The target is a PD-(D/E)XK endonuclease-like domain-containing protein from Clostridia.

Target sequence: MIITNKLNLPHALVDMAQRNLELKPNEYRVTSLLKGIRETILERRHKDEIEQDVSDMIWLLFGTAVHSIIEHHKEGDYEFKEERIKVCIGDYILSGQFDLYNAETKTITDYKTCSVWKVIFGDYSDWRKQTLIYAYMISRFGFDVENAEIVALMKDHSKRDAKIKDNYPPLPVQKITFHFTAEDFIEIEEWLNQRFAEIAEAEKLPDEQLPLCTPEERFNTGDKYAVMKKGRKTALRVLDTKEEAEAWKAANGGDYIEIRPGEDKKCLEYCSVCKFCNYYKEVVANVGQPETIQCGS

Starting minibinder sequence: SLAGVDLRALDQGEFDDWANALAREPDDAGALEHLARVVRENKRVKVQLMRWYQKYQDEVPPEIVRAVEDVLRS

Predicted starting complex, target first:
């Protein structure tokens, strides 16, 4: 990875941004399994060509700083931290990092930094899956895991909004608890086996033939439906469904409905390998320079 | 000698010293079997072994790593 420092930020931040992750050739981290296969394979193949500025990595560095608090915690008699837990799955090594496990309560604790909007929307399925994978890995060492607890630190929490908005978290920290069943462990083991089978096949493919990231993996926002009036540039109203837009237009006026296609927000804002991705170049990056776009299939 | 140590009485540092001694002399009679018995019966010692494993697994012979993994899973 090539790290730049366009703002001449202090050396301490540059040093944190330059952390080296050493993985065996057949080793994948839990977080890598939870991304699109295309993104994961491109990251591994192009790791020395990926360019990032320190200013684009600040939220990663914030997560690292929070983790250092956990590193200084003195573990109780029934607790262990995980930094390098590894299990074999077929010919692959799965490695993961969770913050704490307590064998008395049979609970994983994991600290997350997030937007307040994560908590407002309340879709924790990604965190549940991640912690279930950690629970599976811990269980491979003969420990029981019944629960996971997420301590979510909302980096953009506003005390003012907490006072005036009805559906707003009252505090900048939220605890979310998951309970795991025997069926959960059976299902996640099957998922892991299937996921590594998919990785094994994808590793054989050239970059341009890698499976496309799903709309969910791309953080696609979904289409919007704008009620428009002839001669006006701005929409009278923007709605989430065609049915809502038609109903609003019928009740309030307007001349036509303009479909505004959803955006692939991960590809636009967060994907570090977009410059190696055919989908990004051909679909997401709507460039007005035809010579930069390869004509192909 | 290693089999004679009361593992339930050790703090983590003392346990690490014991386990590192086992890793250097794996043929010490009954030491692995002693560890396996205590780990099955005592959750605190099992956690100590897991901590040792996480810290030292890359520094000890692979056969000891596998034996400890088997003890943990037992």
């Amino acid at each position: 990875m090539i790290i730049t420092n366009k703002l001449n930020l202090p050396h301490a931040l540059v040093d944190m941004a330059q952390r080296n992750l050493e993985l065996k050739p057949n080793e994948y981290r839990v977080t890598s399994l939870l991304k699109g296969i295309r993104e994961t394979i491109l990251e591994r193949r192009h790791k020395d060509e990926i360019e990032q500025d320190v200013s684009d990595m600040i939220w990663l560095l914030f997560g690292t700083a929070v983790h250092s608090i956990i590193e200084h915690h003195k573990e109780g008699d029934y607790e262990f931290k995980e930094e390098r837990i590894k299990v074999c799955i077929g010919d692959y090594i799965l490695s993961g990092q969770f913050d704490l496990y307590n064998a008395e309560t049979k609970t994983i604790t994991d600290y997350k930094t997030c937007s307040v909007w994560k908590v407002i929307f309340g879709d924790y399925s990604d965190w549940r899956k991640q912690t279930l994978i950690y629970a599976y890995m811990i269980s491979r060492f003969g420990f029981d895991v019944e629960n996971a607890e997420i301590v979510a630190l909302m980096k953009d929490h506003s005390k003012r909004d907490a006072k005036i908005k009805d559906n707003y978290p009252p505090l900048p920290v939220q605890k979310i608890t998951f309970h795991f069943t025997a069926e959960d462990f059976i299902e996640i083991e099957e998922w892991l086996n299937q996921r590594f089978a998919e990785i094994a096949e994808a590793e054989k493919l050239p970059d341009e033939q890698l499976p496309l990231c799903t709309p969910e993996e791309r953080f696609n926002t979904g289409d919007k439906y704008a009620v428009m009036k002839k001669g006006r540039k701005t929409a009278l109203r923007v709605l989430d469904t065609k049915e809502e837009a038609e109903a609003w237009k019928a009740a309030n006026g307007g001349d036509y409905i303009e479909i505004r296609p959803g955006e692939d927000k991960k590809c636009l804002e967060y994907c570090s390998v977009c410059k190696f991705c055919n989908y990004y170049k051909e679909v997401v990056a709507n460039v007005g320079q035809p010579e930069t776009i390869q004509c192909g299939s | 000698s290693l089999a004679g140590v009361d593992l339930r009485a050790l703090d983590q540092g003392e346990f690490d010293d014991w386990a590192n001694a086992l890793a250097r002399e794996p043929d010490d009679a009954g030491a692995l079997e002693h560890l396996a018995r205590v780990v099955r019966e005592n959750k605190r010692v099992k956690v100590q072994l897991m901590r040792w494993y996480q810290k030292y697994q890359d520094e000890v012979p692979p056969e000891i790593v596998r034996a400890v993994e088997d003890v943990l899973r037992s």

All structures and outcomes below are computed predictions, likely but unverified by measurement.

## R73->Q

The binder's R73, on helix 4, rests against R140 and F141 in a target helix. What happens with the substitution R73->Q?

Predicted binding is essentially unchanged. Q73 keeps those contacts and hydrogen-bonds to the target's R140 backbone, while the binder's M50 loses touch with the target's I85. A positive charge seems unnecessary here. The starting sequence remains the working design.

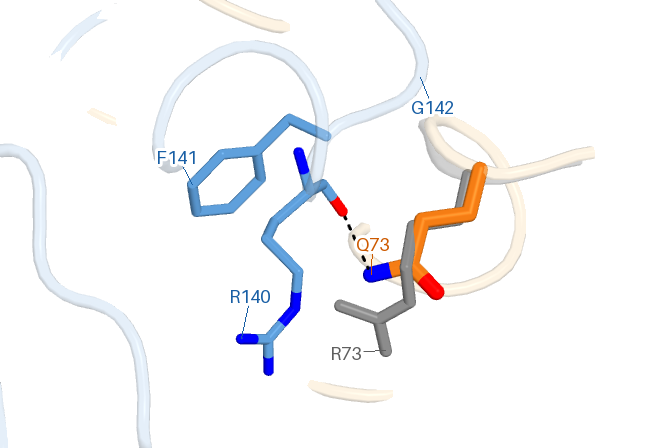
R73->Q beside target R140, F141 and G142, with the old side chain gray, the new one orange and target residues blue. In every panel, a dashed line is a polar contact in that particular model; some don't hold up in repeat predictions, and the text doesn't count them.

## P62->A

Also on helix 4, the binder's P62 has no lasting contact with the target. Does P62->A make a difference?

The variant leaves predicted binding about where it was. Alanine makes no consistent contact either, so the position probably lies outside the interface. P62 stays.

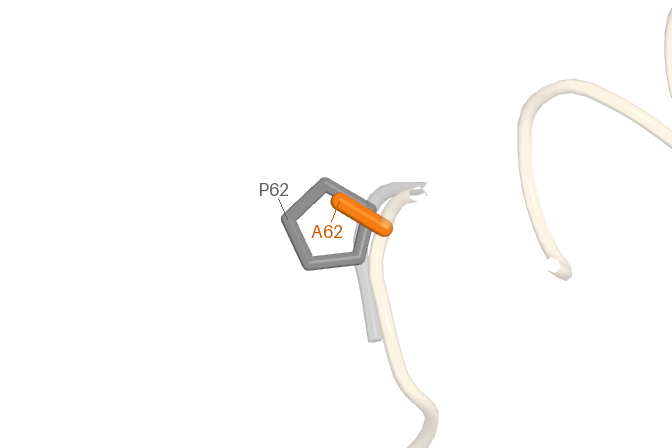
P62->A, with no target residue near enough to draw.

## Q54->F

On binder helix 3, Q54 hydrogen-bonds to the backbone of the target's K81. How does Q54->F fare?

Predicted binding is improved. F54 gives up the hydrogen bond but settles against the target's strand residues F80, E83, R84, I85 and F98. Covering this partly hydrophobic patch probably outweighs the lost bond. Other contacts shift too: the binder's V47 and R51 reach the target's F80, and R51 bonds to its D77 backbone, while the binder's R44 loses the target's D77 and Y78, and M50 loses I85. F54 joins the working design.

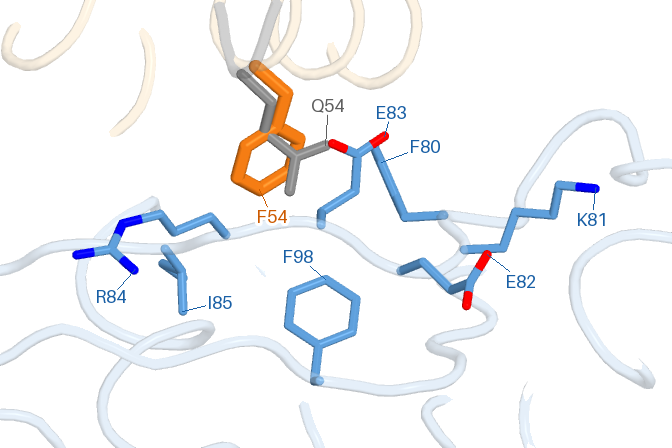
Q54->F among target residues F80 through I85 and F98.

## R73->Q alongside F54

In the working design, the binder's R73 now hydrogen-bonds to the target's R140 backbone. What does R73->Q do in this setting?

Again, predicted binding is much the same. Q73 touches the target's F141 without that bond, and the binder's R51 gains contact with the target's E75. The bond appears dispensable, and R73 is retained.

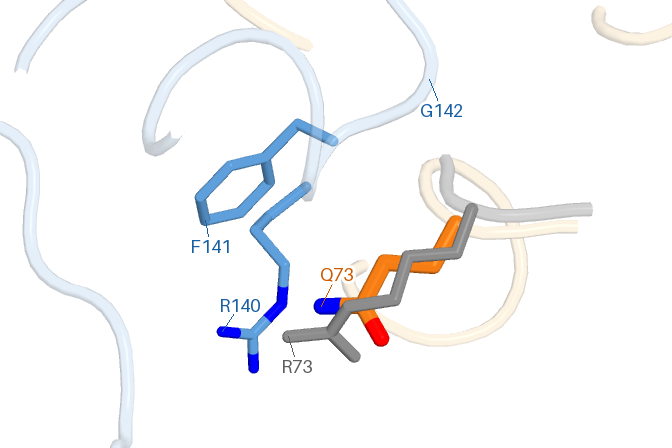
R73->Q next to target R140, F141 and G142.

## K46->F

The binder's K46, on helix 3, lies along the target's loop residues G142 and F143 and hydrogen-bonds to the G142 backbone. What follows from K46->F?

Predicted binding is sharply reduced. F46 touches only F143. The binder's K43 and F54 also lose the target's A103 and R84, respectively, although the binder's Q57 bonds to the R84 backbone. Lysine probably suits this loop by combining a flexible nonpolar stem with a hydrogen-bond donor, which a rigid ring cannot imitate. The working design keeps K46.

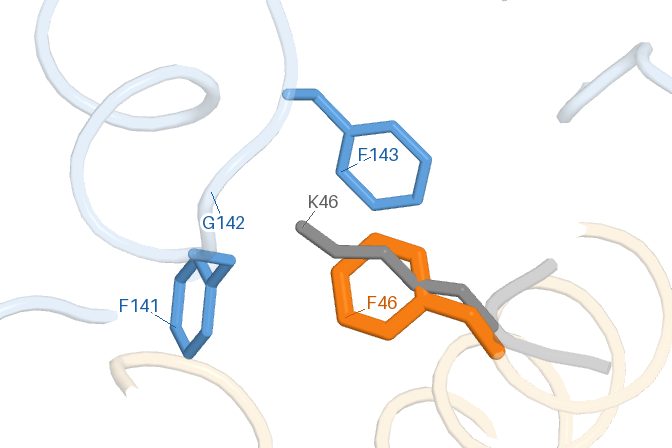
K46->F near target F141, G142 and F143.

## V47->K

Next along helix 3, the binder's V47 nestles against the target's Y78 and F80. What is the effect of V47->K?

This variant has greatly reduced predicted binding. The model cannot place the binder reliably, so there are no new contacts to interpret. A long, charged side chain plausibly fits poorly where a compact hydrophobic one met aromatic rings. V47 remains.

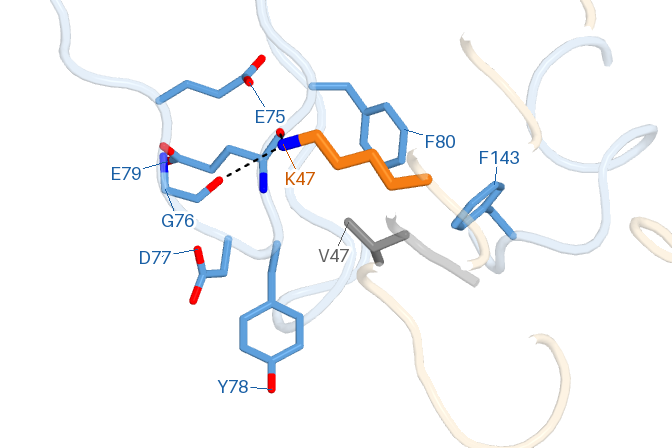
V47->K with target residues E75 through F80 and F143.

## L72->D

From helix 4, the binder's L72 leans on the target's F141. How does the complex respond to L72->D?

A large reduction in predicted binding follows. D72 touches the target's G142 instead of F141. The binder's R73 loses its bond to the target's R140 backbone, while Q57 gains one to the R84 backbone. A short, charged aspartate is likely a poor replacement for leucine's nonpolar cover over the ring. The substitution is dropped.

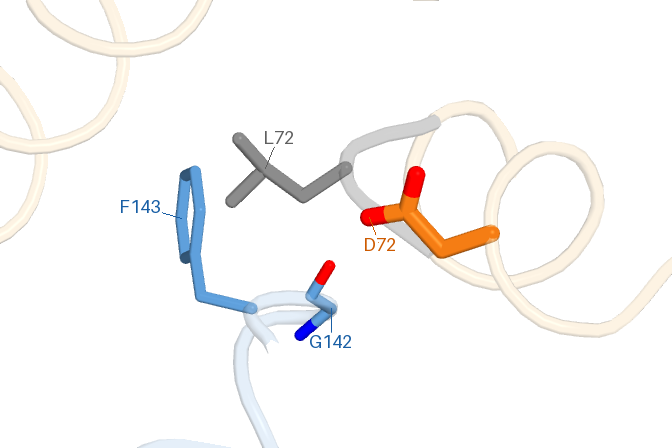
L72->D near target G142 and F143, with the old binder laid onto the new pose.

## Q57->D

In the loop after helix 3, the binder's Q57 only grazes the target's R84. Where does Q57->D lead?

Predicted binding is reduced. Despite the nearby positive arginine, D57 finds no stable partner on the target. Aspartate may be too short to reach, but losing so faint a contact does not fully explain the result. Q57 is kept.

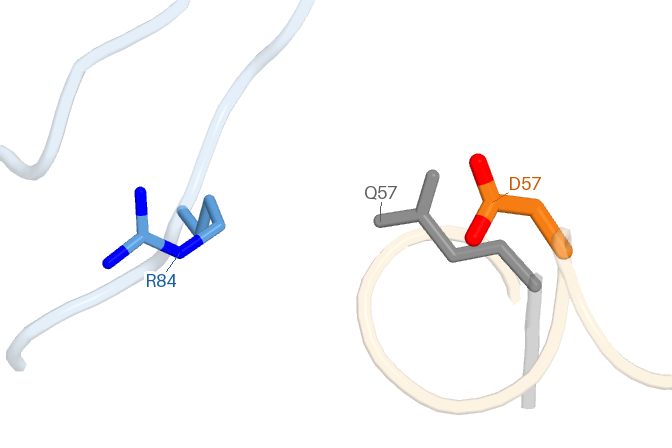
Q57->D and the target's R84.

## R51->K

The binder's R51, on helix 3, forms a salt bridge with the target's E75, hydrogen-bonds to the backbone of G76, D77 and E79, and touches F80. Does R51->K change anything?

The substitution improves predicted binding. K51 preserves all these interactions except the bond to D77. Its smaller charged tip may fit the acidic loop more comfortably, though the contacts alone do not account for the gain. K51 is carried forward.

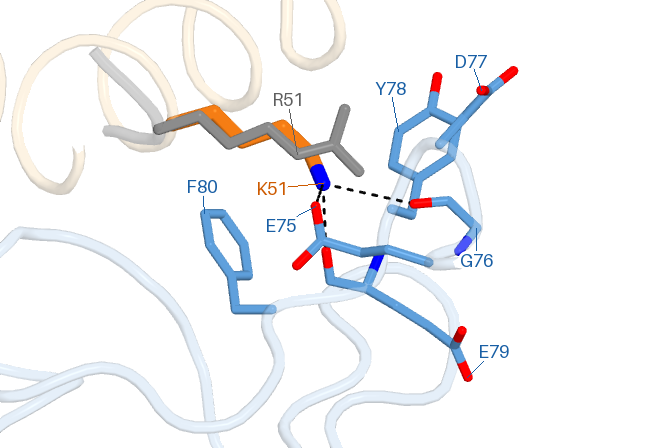
R51->K beside target residues E75 through F80.

## L72->F

The binder's L72 still sits against the target's F141. What comes of L72->F?

Predicted binding is strongly reduced, even though F72 contacts both F141 and F143 of the target. The binder's V47 also reaches F143, and its R73 ends up near the like-charged R140 of the target. The bulkier ring may distort the local fit and encourage that repulsion. Together with the aspartate variant, this suggests that both size and hydrophobicity matter here. L72 stays.

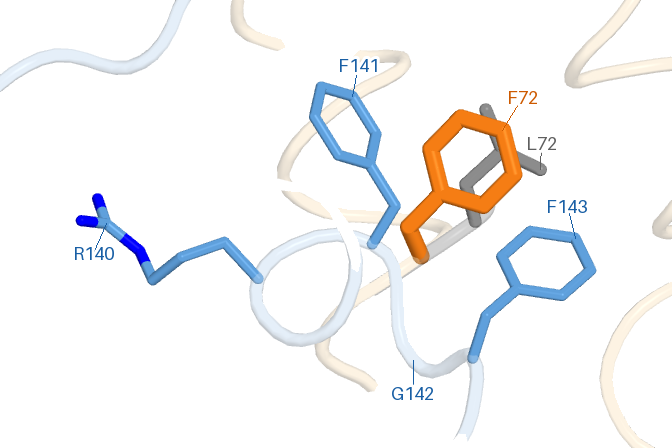
L72->F alongside target R140, F141, G142 and F143.

## K43->L

On helix 3, the binder's K43 contacts the target's loop residues Y78 and A103 and hydrogen-bonds to the A103 backbone. How does K43->L compare?

Here predicted binding is improved. L43 touches the same residues without the hydrogen bond. Nonpolar contact is probably what this spot rewards, and leucine supplies it without a charge that must shed water. The working design takes on L43.

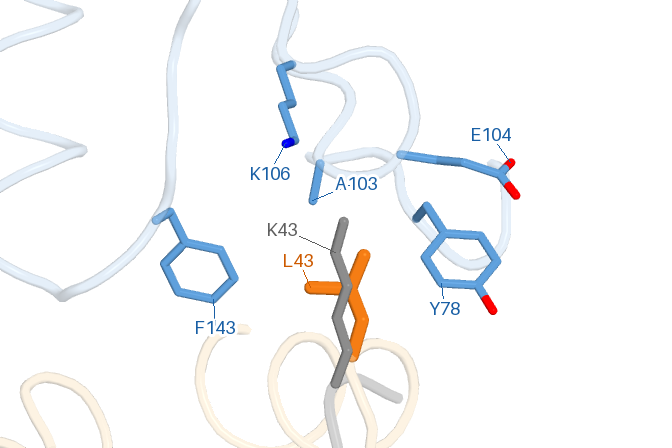
K43->L near target Y78, A103, E104, K106 and F143.

## R44->M

The neighboring R44 on binder helix 3 now rests against the target's Y78. What does R44->M bring?

There is no clear change in predicted binding. M44 retains Y78 and adds the target's D77. Either long side chain seems able to cover the tyrosine, with little dependence on charge. R44 is left in place.

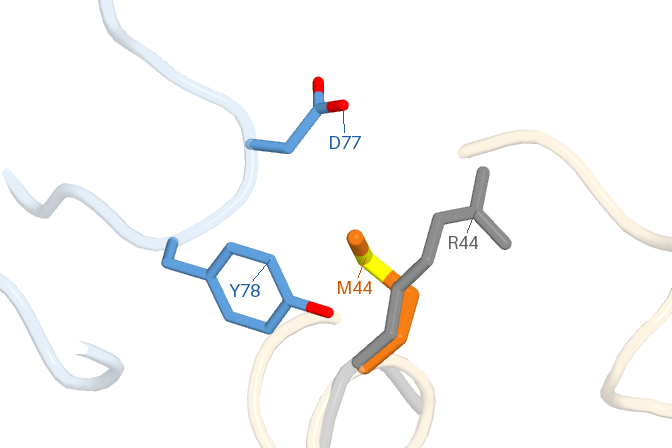
R44->M beside target D77 and Y78.

## M50->I

The binder's M50 reaches from helix 3 to the target's F80, F141 and F143. What results from M50->I?

Predicted binding is reduced by a wide margin. Yet I50 touches the same rings, while the binder's R44 and F54 gain the target's D77 and F141, respectively. The contacts do not explain the loss. Possibly flexible methionine fills this aromatic cluster in a way that shorter, branched isoleucine cannot. M50 is retained.

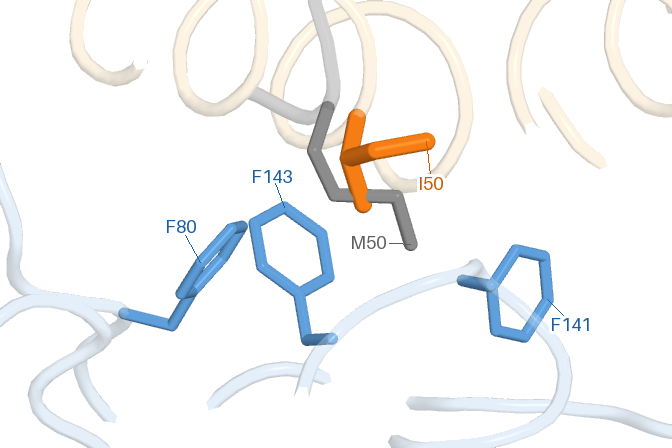
M50->I amid target F80, F141 and F143.

## F54->L

The binder's F54, on helix 3, currently covers the target's F80, E83, I85 and F98. How does F54->L turn out?

Predicted binding is roughly unchanged. L54 keeps F80 and E83 but no longer reaches I85 or F98. The earlier gain over glutamine therefore probably reflects hydrophobic contact around F80 more than a need for an aromatic ring. F54 stays.

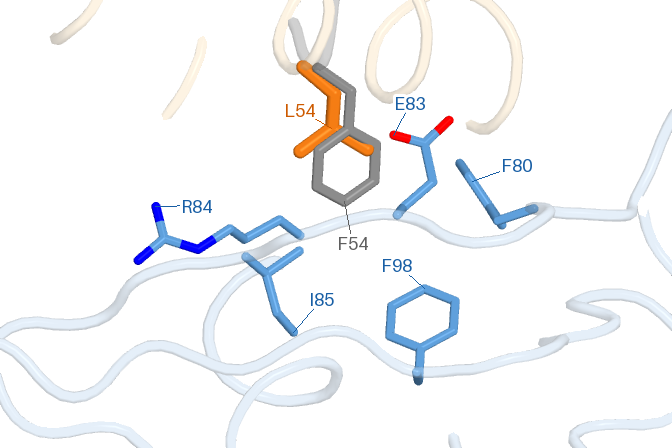
F54->L with target F80, E83, R84, I85 and F98.

## The resulting design

The best design carries Q54->F, R51->K and K43->L. Its predicted binding is greatly improved over the start, and its interface is modelled with confidence.

Final sequence: SLAGVDLRALDQGEFDDWANALAREPDDAGALEHLARVVRENLRVKVQLMKWYFKYQDEVPPEIVRAVEDVLRS

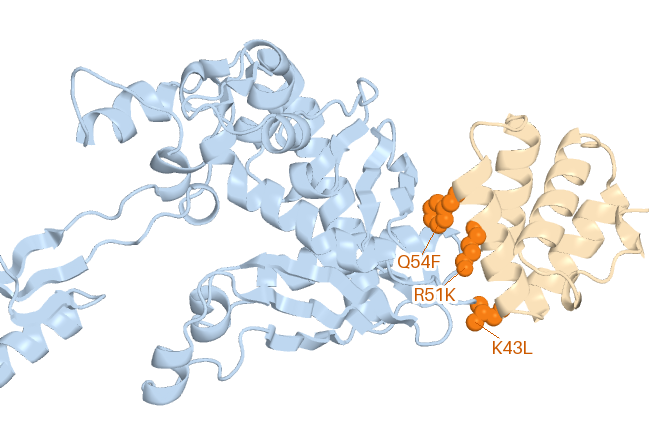
The final complex, with the target pale blue, the binder pale orange and side chains that differ from the start as orange spheres.

## What this target wants

The predictions favor a binder whose helix 3, supported by helix 4, covers the target's aromatic Y78, F80, F141 and F143 with well-fitted hydrophobic side chains. On the binder, that means leucine at 43 and 72, compact valine at 47, flexible methionine at 50, and phenylalanine or leucine at 54. The binder's Y53 also touches F141, but was never varied.

Lysine is favored at binder position 46, where it bonds to the target's G142 backbone, and at 51, where it meets E75 and nearby backbone. Binder positions 44, 62 and 73 tolerate the substitutions tried.

The predictions argue against lysine at binder position 47, aspartate at 57 or 72, phenylalanine at 46 or 72, and isoleucine at 50. At this aromatic surface, shape appears to matter as much as hydrophobicity, and extra contacts alone do not ensure better predicted binding.